Target, a GAD-related domain-containing protein from Agrococcus: MLEIPDFAPHAPVDAATAAAYEGLVPEEVLELWERYGYGSFGDGFVRVVDPHAYEARIGNLLGKMIGDGRAVPIMVTALADVVLWEPDRGVTGLLLRQRRAVGLGSRPRTLLQLTAKHGRAHLARAFDWAPYPEAVARLGAPAYDEVLAHLPERADEPAPALEALARRAALPTVEALLDRQGPILH

Starting binder, a minibinder of 68 residues: MEINLDMSEEEFIEEFKRIVKEAGLDLDDEKALYKFFYEKSKTEKNEKKRKLFRLMKYFIKVIIEYLR

Computed backbone of the complex, before any changes:
Amino acid sequence: MLEIPDFAPHAPVDAATAAAYEGLVPEEVLELWERYGYGSFGDGFVRVVDPHAYEARIGNLLGKMIGDGRAVPIMVTALADVVLWEPDRGVTGLLLRQRRAVGLGSRPRTLLQLTAKHGRAHLARAFDWAPYPEAVARLGAPAYDEVLAHLPERADEPAPALEALARRAALPTVEALLDRQGPILH
Amino acid sequence: MEINLDMSEEEFIEEFKRIVKEAGLDLDDEKALYKFFYEKSKTEKNEKKRKLFRLMKYFIKVIIEYLR
């Protein structure tokens, strides 16, 4: 059973979306949607998002970046990391600002359980969260549909400094980051 | 919920621990663990074992944190 004690709800997941993703995401994601819906946890850092809305904008870009196989975006962080379900690999954190992919567990519950057990320490290690507390102090906590991010001009720019981060709309920013980067090995 | 490993998550974690101990590696040395499993995933002849090593490489941080 999935437990997210600090979940802040945003909206229910509509029946059409849940039906469309049956068989495409693990049962645990369907349970997450039924119990909690779209919303946030980890002090607003991780957002459970609409996979249909994200796939409509970034599905083709994800295919180019990560290669064969279906990757379903199920969460996004306030630093514009994308959490993917990949049937052959498990749960992947795609850290766009660092051009890295990280394994988050074989099942979605692993991310949730480690976050509940270790709190911010887990999120800091998993997502390389170091700039986030200072970014929030400078820019304010981003809303559910916002991220703190920098949009690079070139694919080979280094990871952004704290001062370069700005408050931006989440989905268009994730799309722009994916569009401006080459493949990420994982 | 399993990612086609022919083992439970518990068996996977125990096998990770066994391999790390047999190799003389420190669970606190993520760079050494990554290098070890990366090299194993590239040199192992058995396809199922190659996949196992790729996943162990992929989940190093999560497994270590789970064990703490």
């Amino acid at each position: 059973m999935l437990e997210i004690p600090d979940f802040a709800p945003h909206a229910p997941v509509d029946a059409a979306t849940a039906a469309a993703y049956e068989g495409l995401v693990p049962e645990e994601v369907l349970e997450l949607w039924e119990r909690y819906g779209y919303g946030s946890f980890g002090d607003g850092f991780v957002r459970v998002v609409d996979p249909h809305a994200y796939e409509a904008r970034i599905g083709n870009l994800l295919g180019k970046m990560i290669g064969d196989g279906r990757a379903v975006p199920i969460m996004v962080t306030a630093l514009a990391d994308v959490v993917l379900w990949e049937p052959d690999r498990g749960v992947t954190g795609l850290l766009l600002r660092q051009r890295r992919a990280v394994g988050l567990g074989s099942r979605p519950r692993t991310l949730l359980q480690l976050t509940a057990k270790h709190g911010r320490a887990h999120l800091a290690r998993a997502f390389d969260w170091a700039p986030y507390p200072e970014a929030v102090a400078r820019l304010g906590a981003p809303a559910y549909d916002e991220v703190l991010a920098h949009l690079p001009e070139r694919a080979d720019e280094p990871a952004p400094a704290l001062e370069a981060l700005a408050r931006r709309a989440a989905l268009p920013t994730v799309e722009a980051l994916l569009d401006r980067q080459g493949p990420i090995l994982h | 919920m399993e990612i086609n490993l022919d083992m439970s998550e518990e068996e996977f974690i125990e096998e990770f621990k066994r391999i790390v101990k047999e190799a003389g590696l420190d669970l606190d040395d993520e760079k050494a663990l990554y290098k070890f499993f990366y090299e194993k995933s590239k040199t192992e002849k058995n396809e199922k074992k190659r996949k196992l090593f790729r996943l162990m490489k992929y989940f190093i941080k999560v497994i270590i944190e789970y064990l703490r």

The site on the target spans two strand segments (W85 with R89 to T92, and A101 to G105), a helical flank (T110, Q113, L114, K117, H118, H122 and R125) and loop residues including G23 to P26, P87, D88, S106, R107 and H186. All structures and binding effects described here are predicted by computation, and none is measured. Mutations are always in the binder, and each step is compared with the baseline, the best design up to that point.

Step 1 makes I3W in the binder's N-terminal loop and Y58F in helix 3. The starting design cannot be placed reliably on the target, so neither old residue has known contacts. The pair outperforms it in silico and becomes the baseline. W3 rests on target S106, while F58 settles against target R89, T92, A101, V102, G103 and H186. Removing the tyrosine hydroxyl may make the ring easier to bury, although the tryptophan could equally contribute.

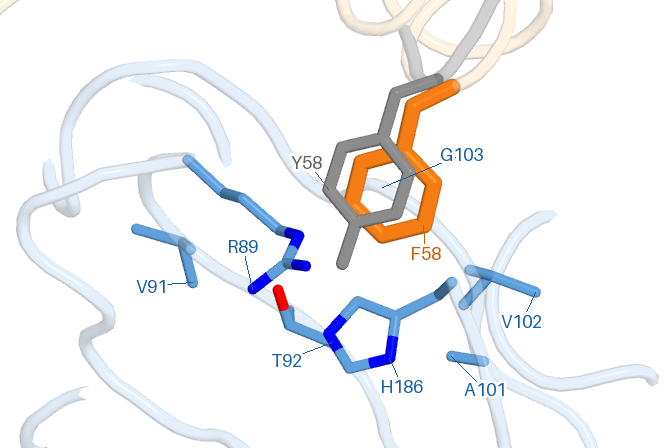
Y58F beside target R89, T92, A101 to G103 and H186, with the old side chain gray, the new one orange and target residues blue. Dashes in these pictures mark polar contacts in a single prediction; the text goes by what most predictions agree on, which may be fewer bonds.

Step 2 combines E30A in helix 2 with E65D in helix 3. E30 forms a salt bridge with target R125, and E65 lies against target H118 and H122, hydrogen bonding to the latter. The variant ranks far worse, and its position on the target becomes uncertain. Alanine removes a charge and aspartate shortens the reach of another, so either could loosen the predicted hold on this basic flank.

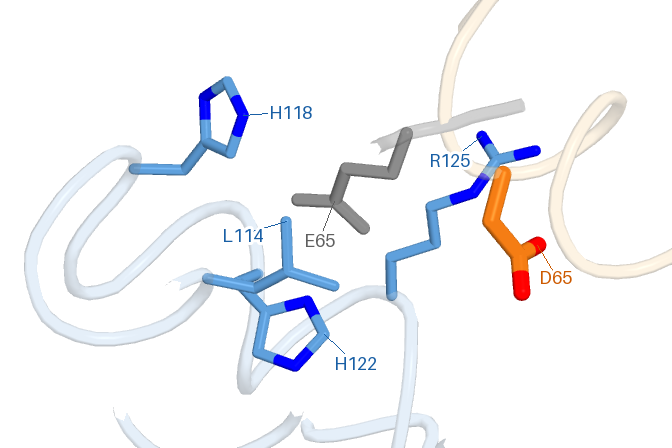
E65D, overlaid on the baseline pose, with target L114, H118, H122 and R125.

Step 3 brings E2K, E9V and F59K. Binder E2 sits near the like charge of target E27. E9, in helix 1, hydrogen bonds to target S106 and T110 and touches R107, while F59, in helix 3, covers target R89, G103, G105 and S106. The set underperforms badly in silico, with no dependable placement. Any relief of repulsion at position 2 is apparently outweighed, perhaps because valine cannot make E9's bonds or because K59 brings positive charge near target R89.

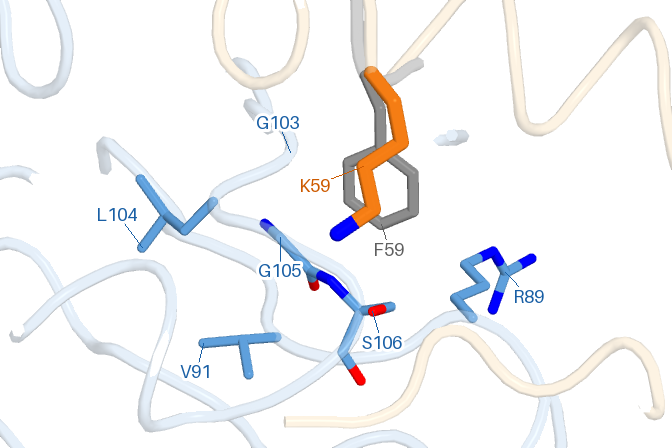
F59K, overlaid on the baseline pose, with target R89 and G103 to S106.

Step 4 tries E2Y, F59T, K61D and Y66D. E2 and F59 sit as before; in helix 3, K61 grazes target R125 and Y66 leans on target L114. This design ranks worse and again lacks a well-defined binding mode. Exchanging two aromatic rings for small polar side chains probably costs packing, but the four effects cannot be separated.

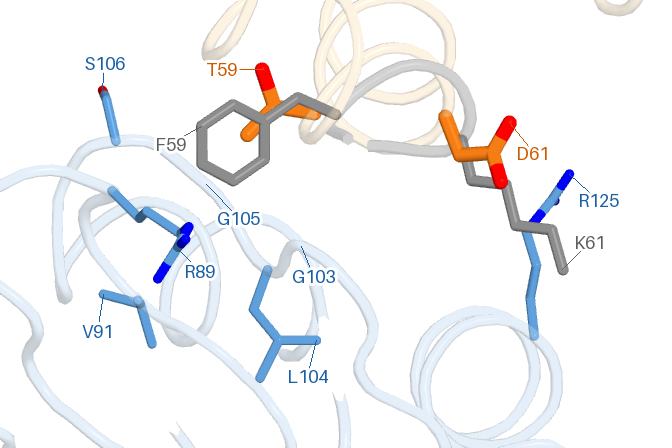
F59T and K61D with target R89, G103 to S106 and R125.

Step 5 is the single mutation V62T, at a helix 3 residue that touches target L104. It ranks far better and becomes the baseline. Threonine keeps that contact and adds a hydrogen bond to the backbone of target G103. Elsewhere, binder E9 gains packing on target T110 and E65 on target R125, while M1 leaves target L24 and V25. Threonine is nearly the shape of valine, with a hydroxyl replacing one methyl, so it likely satisfies a backbone polar group without sacrificing the fit.

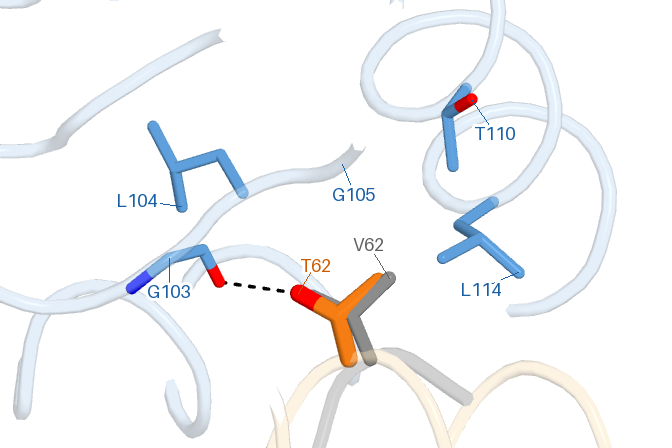
V62T with target G103, L104, G105, T110 and L114.

Step 6 pairs D6E in the N-terminal loop with K17M in helix 1, neither position being in lasting contact with the target. The pair underperforms in silico. The new side chains also stay clear of the target, so contacts do not explain the decline.

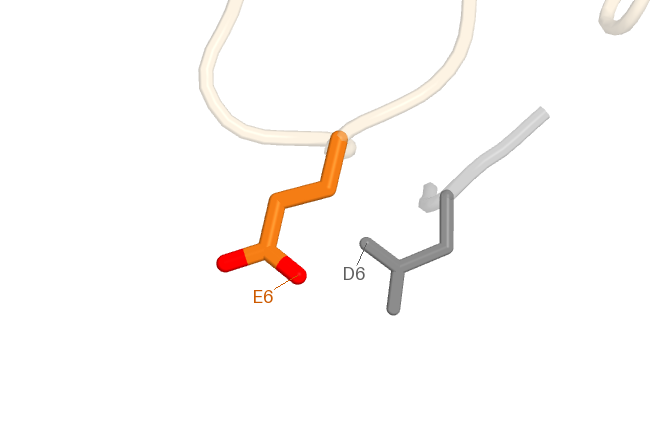
D6E, with no target residue close enough to draw.

Step 7 introduces W3L, T62M and I64Y. In the baseline, W3 hydrogen bonds to the backbone of target R89 and covers G105 and S106, T62 bonds to target G103, and I64 of helix 3 lies off the interface. The result ranks far worse. L3 retains only target S106, M62 spreads over target L104, G105 and T110, and Y64 finds no partner. Two hydrogen bonds to the target's backbone are gone, and methionine's wider nonpolar contact seems not to compensate.

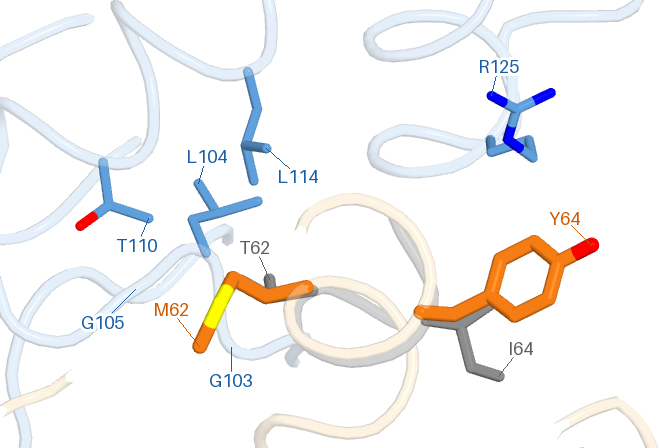
T62M and I64Y with target G103 to G105, T110, L114 and R125.

Step 8 makes F59L and K61R. F59 now lies along target G103, L104 and G105, and K61 only brushes target R125. In silico, the variant underperforms by a wide margin. L59 loses target L104, while R61 reaches the backbone of target R125 but also approaches the positive charge of target R100. Binder E9 loses its bond to the backbone of target S106. Thinner packing and charge repulsion are both plausible causes.

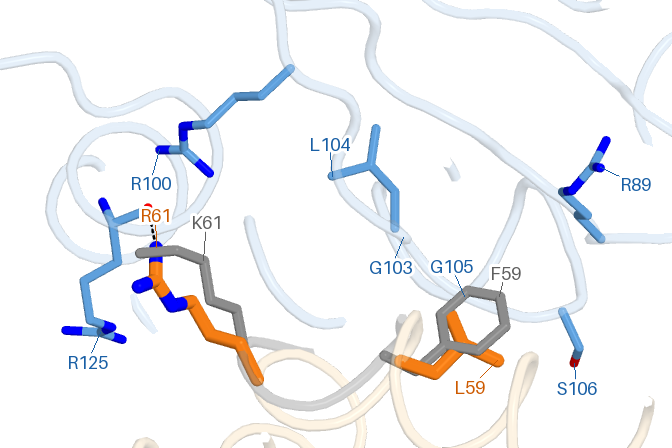
F59L and K61R with target R89, R100, G103 to S106 and R125.

Step 9 combines L25V, K61P and R68Q. L25 is a loop residue away from the target, K61 skims target R125, and the terminal R68 rests on target H118 near the like charge of R125. The combination ranks far worse. V25 and P61 make no persistent contact, Q68 just reaches target K117, and the backbone bonds from binder E65 and Y66 to target H118 and K117 disappear. The end of helix 3 may be less well seated, though no one mutation can be blamed.

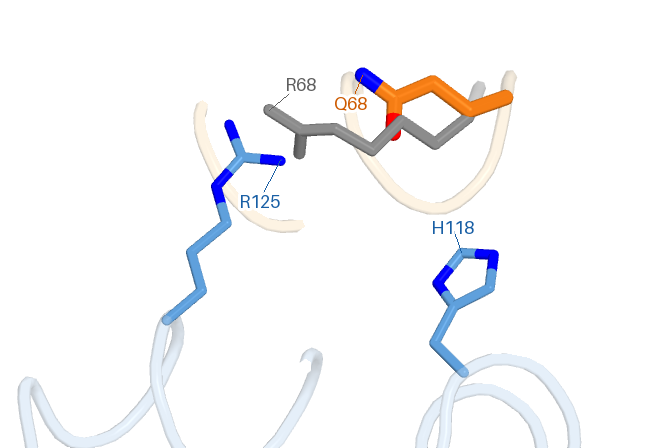
R68Q with target H118 and R125.

Step 10 applies E30W, F58M, T62A and R68Q. E30 no longer holds a steady contact, and R68 rests on target H118. F58 occupies its patch between target R89, A101 and H186, and both its backbone and the T62 side chain bond to target G103. The design ranks far worse and cannot be positioned with confidence. Losing the ring and the hydroxyl together is a likely reason, since they grip the same strand.

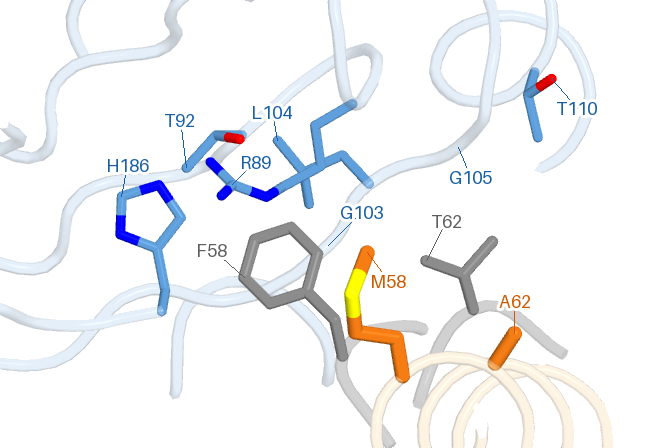
F58M and T62A, overlaid on the baseline pose, with target R89, T92, G103 to G105 and H186.

Step 11 tests Y66L alone, where the tyrosine's contact is a backbone hydrogen bond to target K117. The mutant underperforms in silico. Leucine packs against target T110 and L114, but binder E9 loses its packing on T110, and the backbone bonds from binder F58 to target G103 and from E65 to target H118 vanish. A new hydrophobic contact may come at the price of shifting its neighbours.

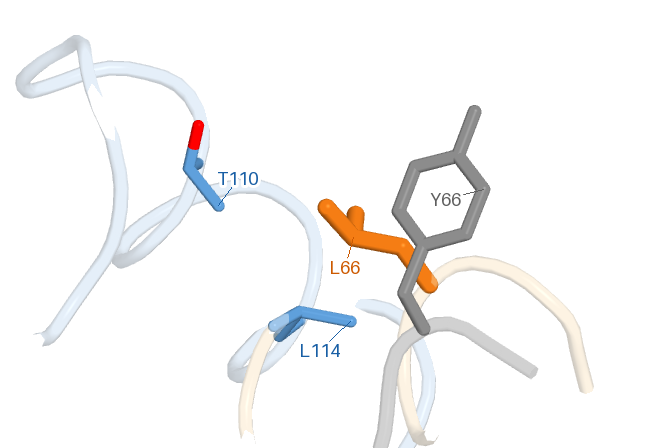
Y66L with target T110 and L114.

Step 12 makes M1G, I19V and F59Q. M1 touches target W85, I19 of helix 1 is outside the interface, and F59 lies along target G103 to G105. The trio ranks better and is carried forward. Q59 still packs on target G103 and G105 and adds hydrogen bonds to the backbones of target R89 and G105. G1 bonds through its backbone to target G23, V25 and W85, binder N4 pairs with the backbone of target P87, and V19 remains uninvolved. Glutamine's long, neutral side chain may suit exposed backbone in a way that lysine, threonine and leucine do not, but none of these is tested alone.

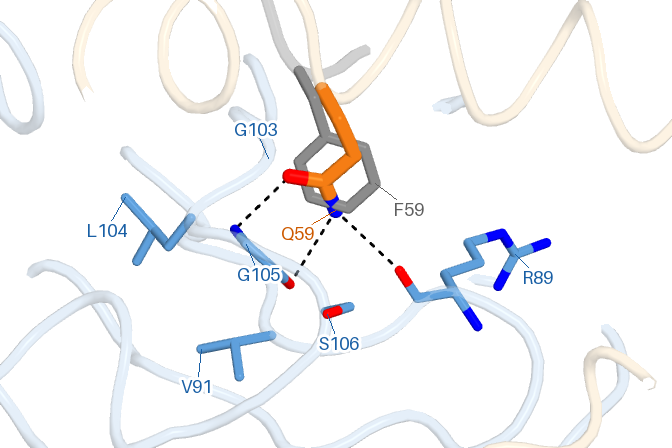
F59Q with target R89, V91 and G103 to S106.

Step 13 returns to D6E, now by itself, with D6 still clear of the target. It ranks worse. E6 makes no stable contact either, while binder G1 loses its bonds to target G23 and W85 and small gains appear elsewhere. The longer side chain may disturb the N-terminal loop, but direct contacts offer no explanation.

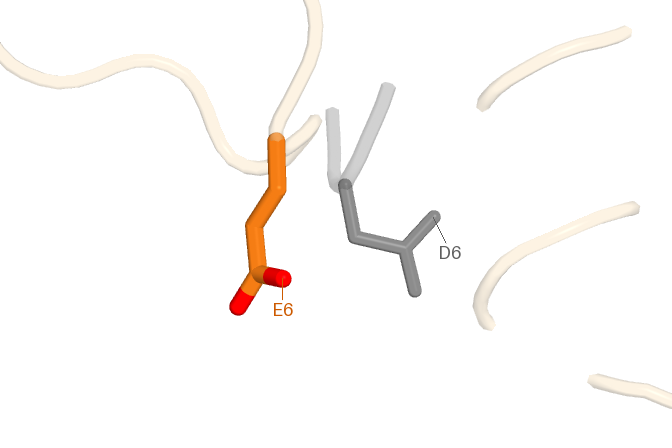
D6E, with no target residue within drawing range.

Step 14 brings E14A, S41A, L55V and K61P. E14 in helix 1 and S41 in helix 2 are off the interface, L55 in helix 3 leans on target R89, and K61 grazes target R125. The four together outperform the baseline in silico and replace it. The new residues have much the same contacts as the old. Nearby, binder K51 gains a salt bridge with target D88 and Q59 a bond to the backbone of target L104, although the F58 backbone bond to target G103 is lost. A small adjustment of helix 3 may be responsible. Proline at 61 is tolerated here, so it need not have caused the decline in step 9.

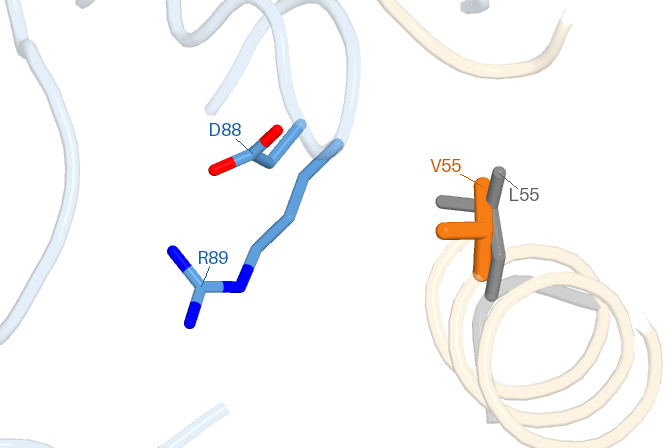
L55V with target D88 and R89.

Step 15 combines E2S, W3F, Y34K and T62V. E2 has only glancing contacts, and Y34 in helix 2 has no steady ones. W3 lies against target W85, P87, R89 and S106, while T62 bonds to target G103 and R125 and packs on L104 and G105. The variant ranks far worse. S2, F3 and K34 hold no lasting contact, and V62 keeps only target L104. Losing the hydroxyl probably matters, as step 5 suggests, and the smaller ring at position 3 may add to the cost.

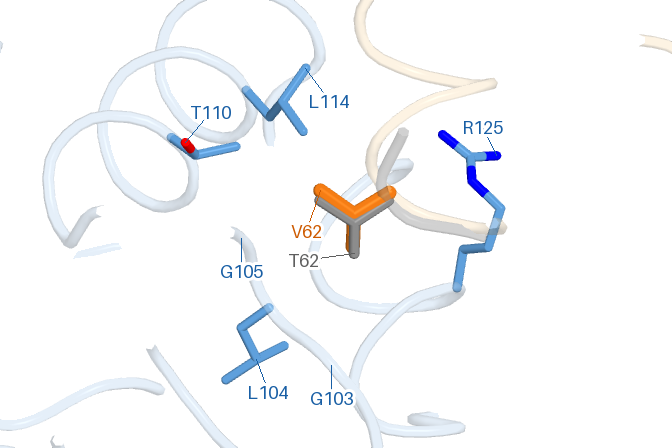
T62V with target G103 to G105, T110, L114 and R125.

Step 16 makes V55N and E65L. V55 touches target R89, while E65 packs along the target's helical flank, hydrogen bonds to H118 and H122, and forms a salt bridge with R125. The pair underperforms heavily in silico. N55 keeps its contact and adds a bond to the backbone of target D88, but the salt bridge from binder K51 to D88 disappears. L65 still touches target L114, H118 and H122, without any of the polar bonds. The loss of charge pairing is a likely cause.

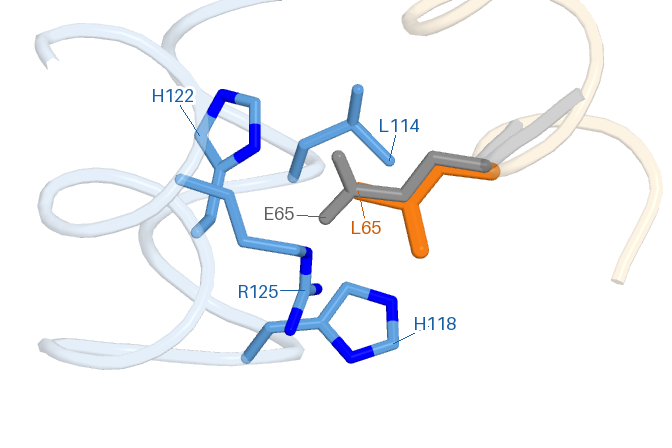
E65L with target L114, H118, H122 and R125.

The best design is the baseline from step 14, which ranks far better than the start and has a confidently predicted interface. It carries M1G, I3W, E14A, I19V, S41A, L55V, Y58F, F59Q, K61P and V62T.

Its sequence is: GEWNLDMSEEEFIAEFKRVVKEAGLDLDDEKALYKFFYEKAKTEKNEKKRKLFRVMKFQIPTIIEYLR

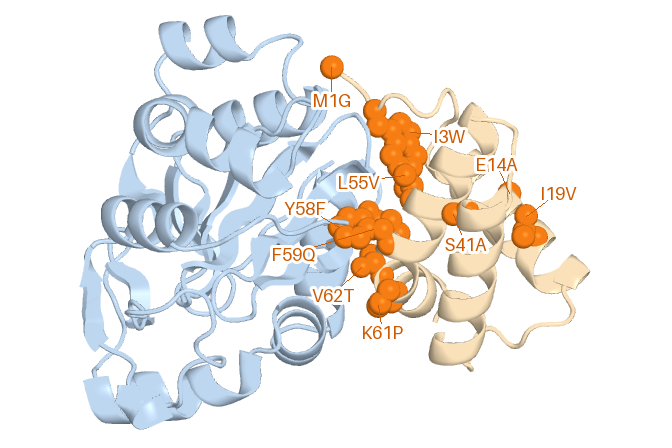
The whole final complex, with the target pale blue, the binder pale orange and side chains that differ from the start as orange spheres.

For this target, the predictions favor a binder helix that meets the G103 to G105 strand with both packing and hydrogen bonds. The firmest evidence is for threonine at binder position 62, which fits against target L104 and bonds to the backbone of G103. Beside it, the best design uses phenylalanine at 58 for the patch around target T92, A101 and H186, and glutamine at 59 for the backbones of target R89, L104 and G105. Further along, it needs the reach and charge of glutamate at 65 to engage target H118, H122 and R125, though this preference, like those at 58 and 59, is inferred from combined mutations.

Around that core, the models favor tryptophan at binder position 3 against target W85, P87, R89 and S106, and glutamate at 9 for target S106 and T110. Binder N4 and K51 hold target D88, V55 rests on target R89, and G1 pairs with the backbone of target V25. The predictions argue against replacing the polar groups at 9, 62 or 65 with nonpolar ones, shrinking the rings at 3 or 58, or placing lysine at 59 or arginine at 61 near the target's arginines. They also disfavor leucine at 66, despite its added packing, and glutamate at 6, even though it makes no steady contact with the target.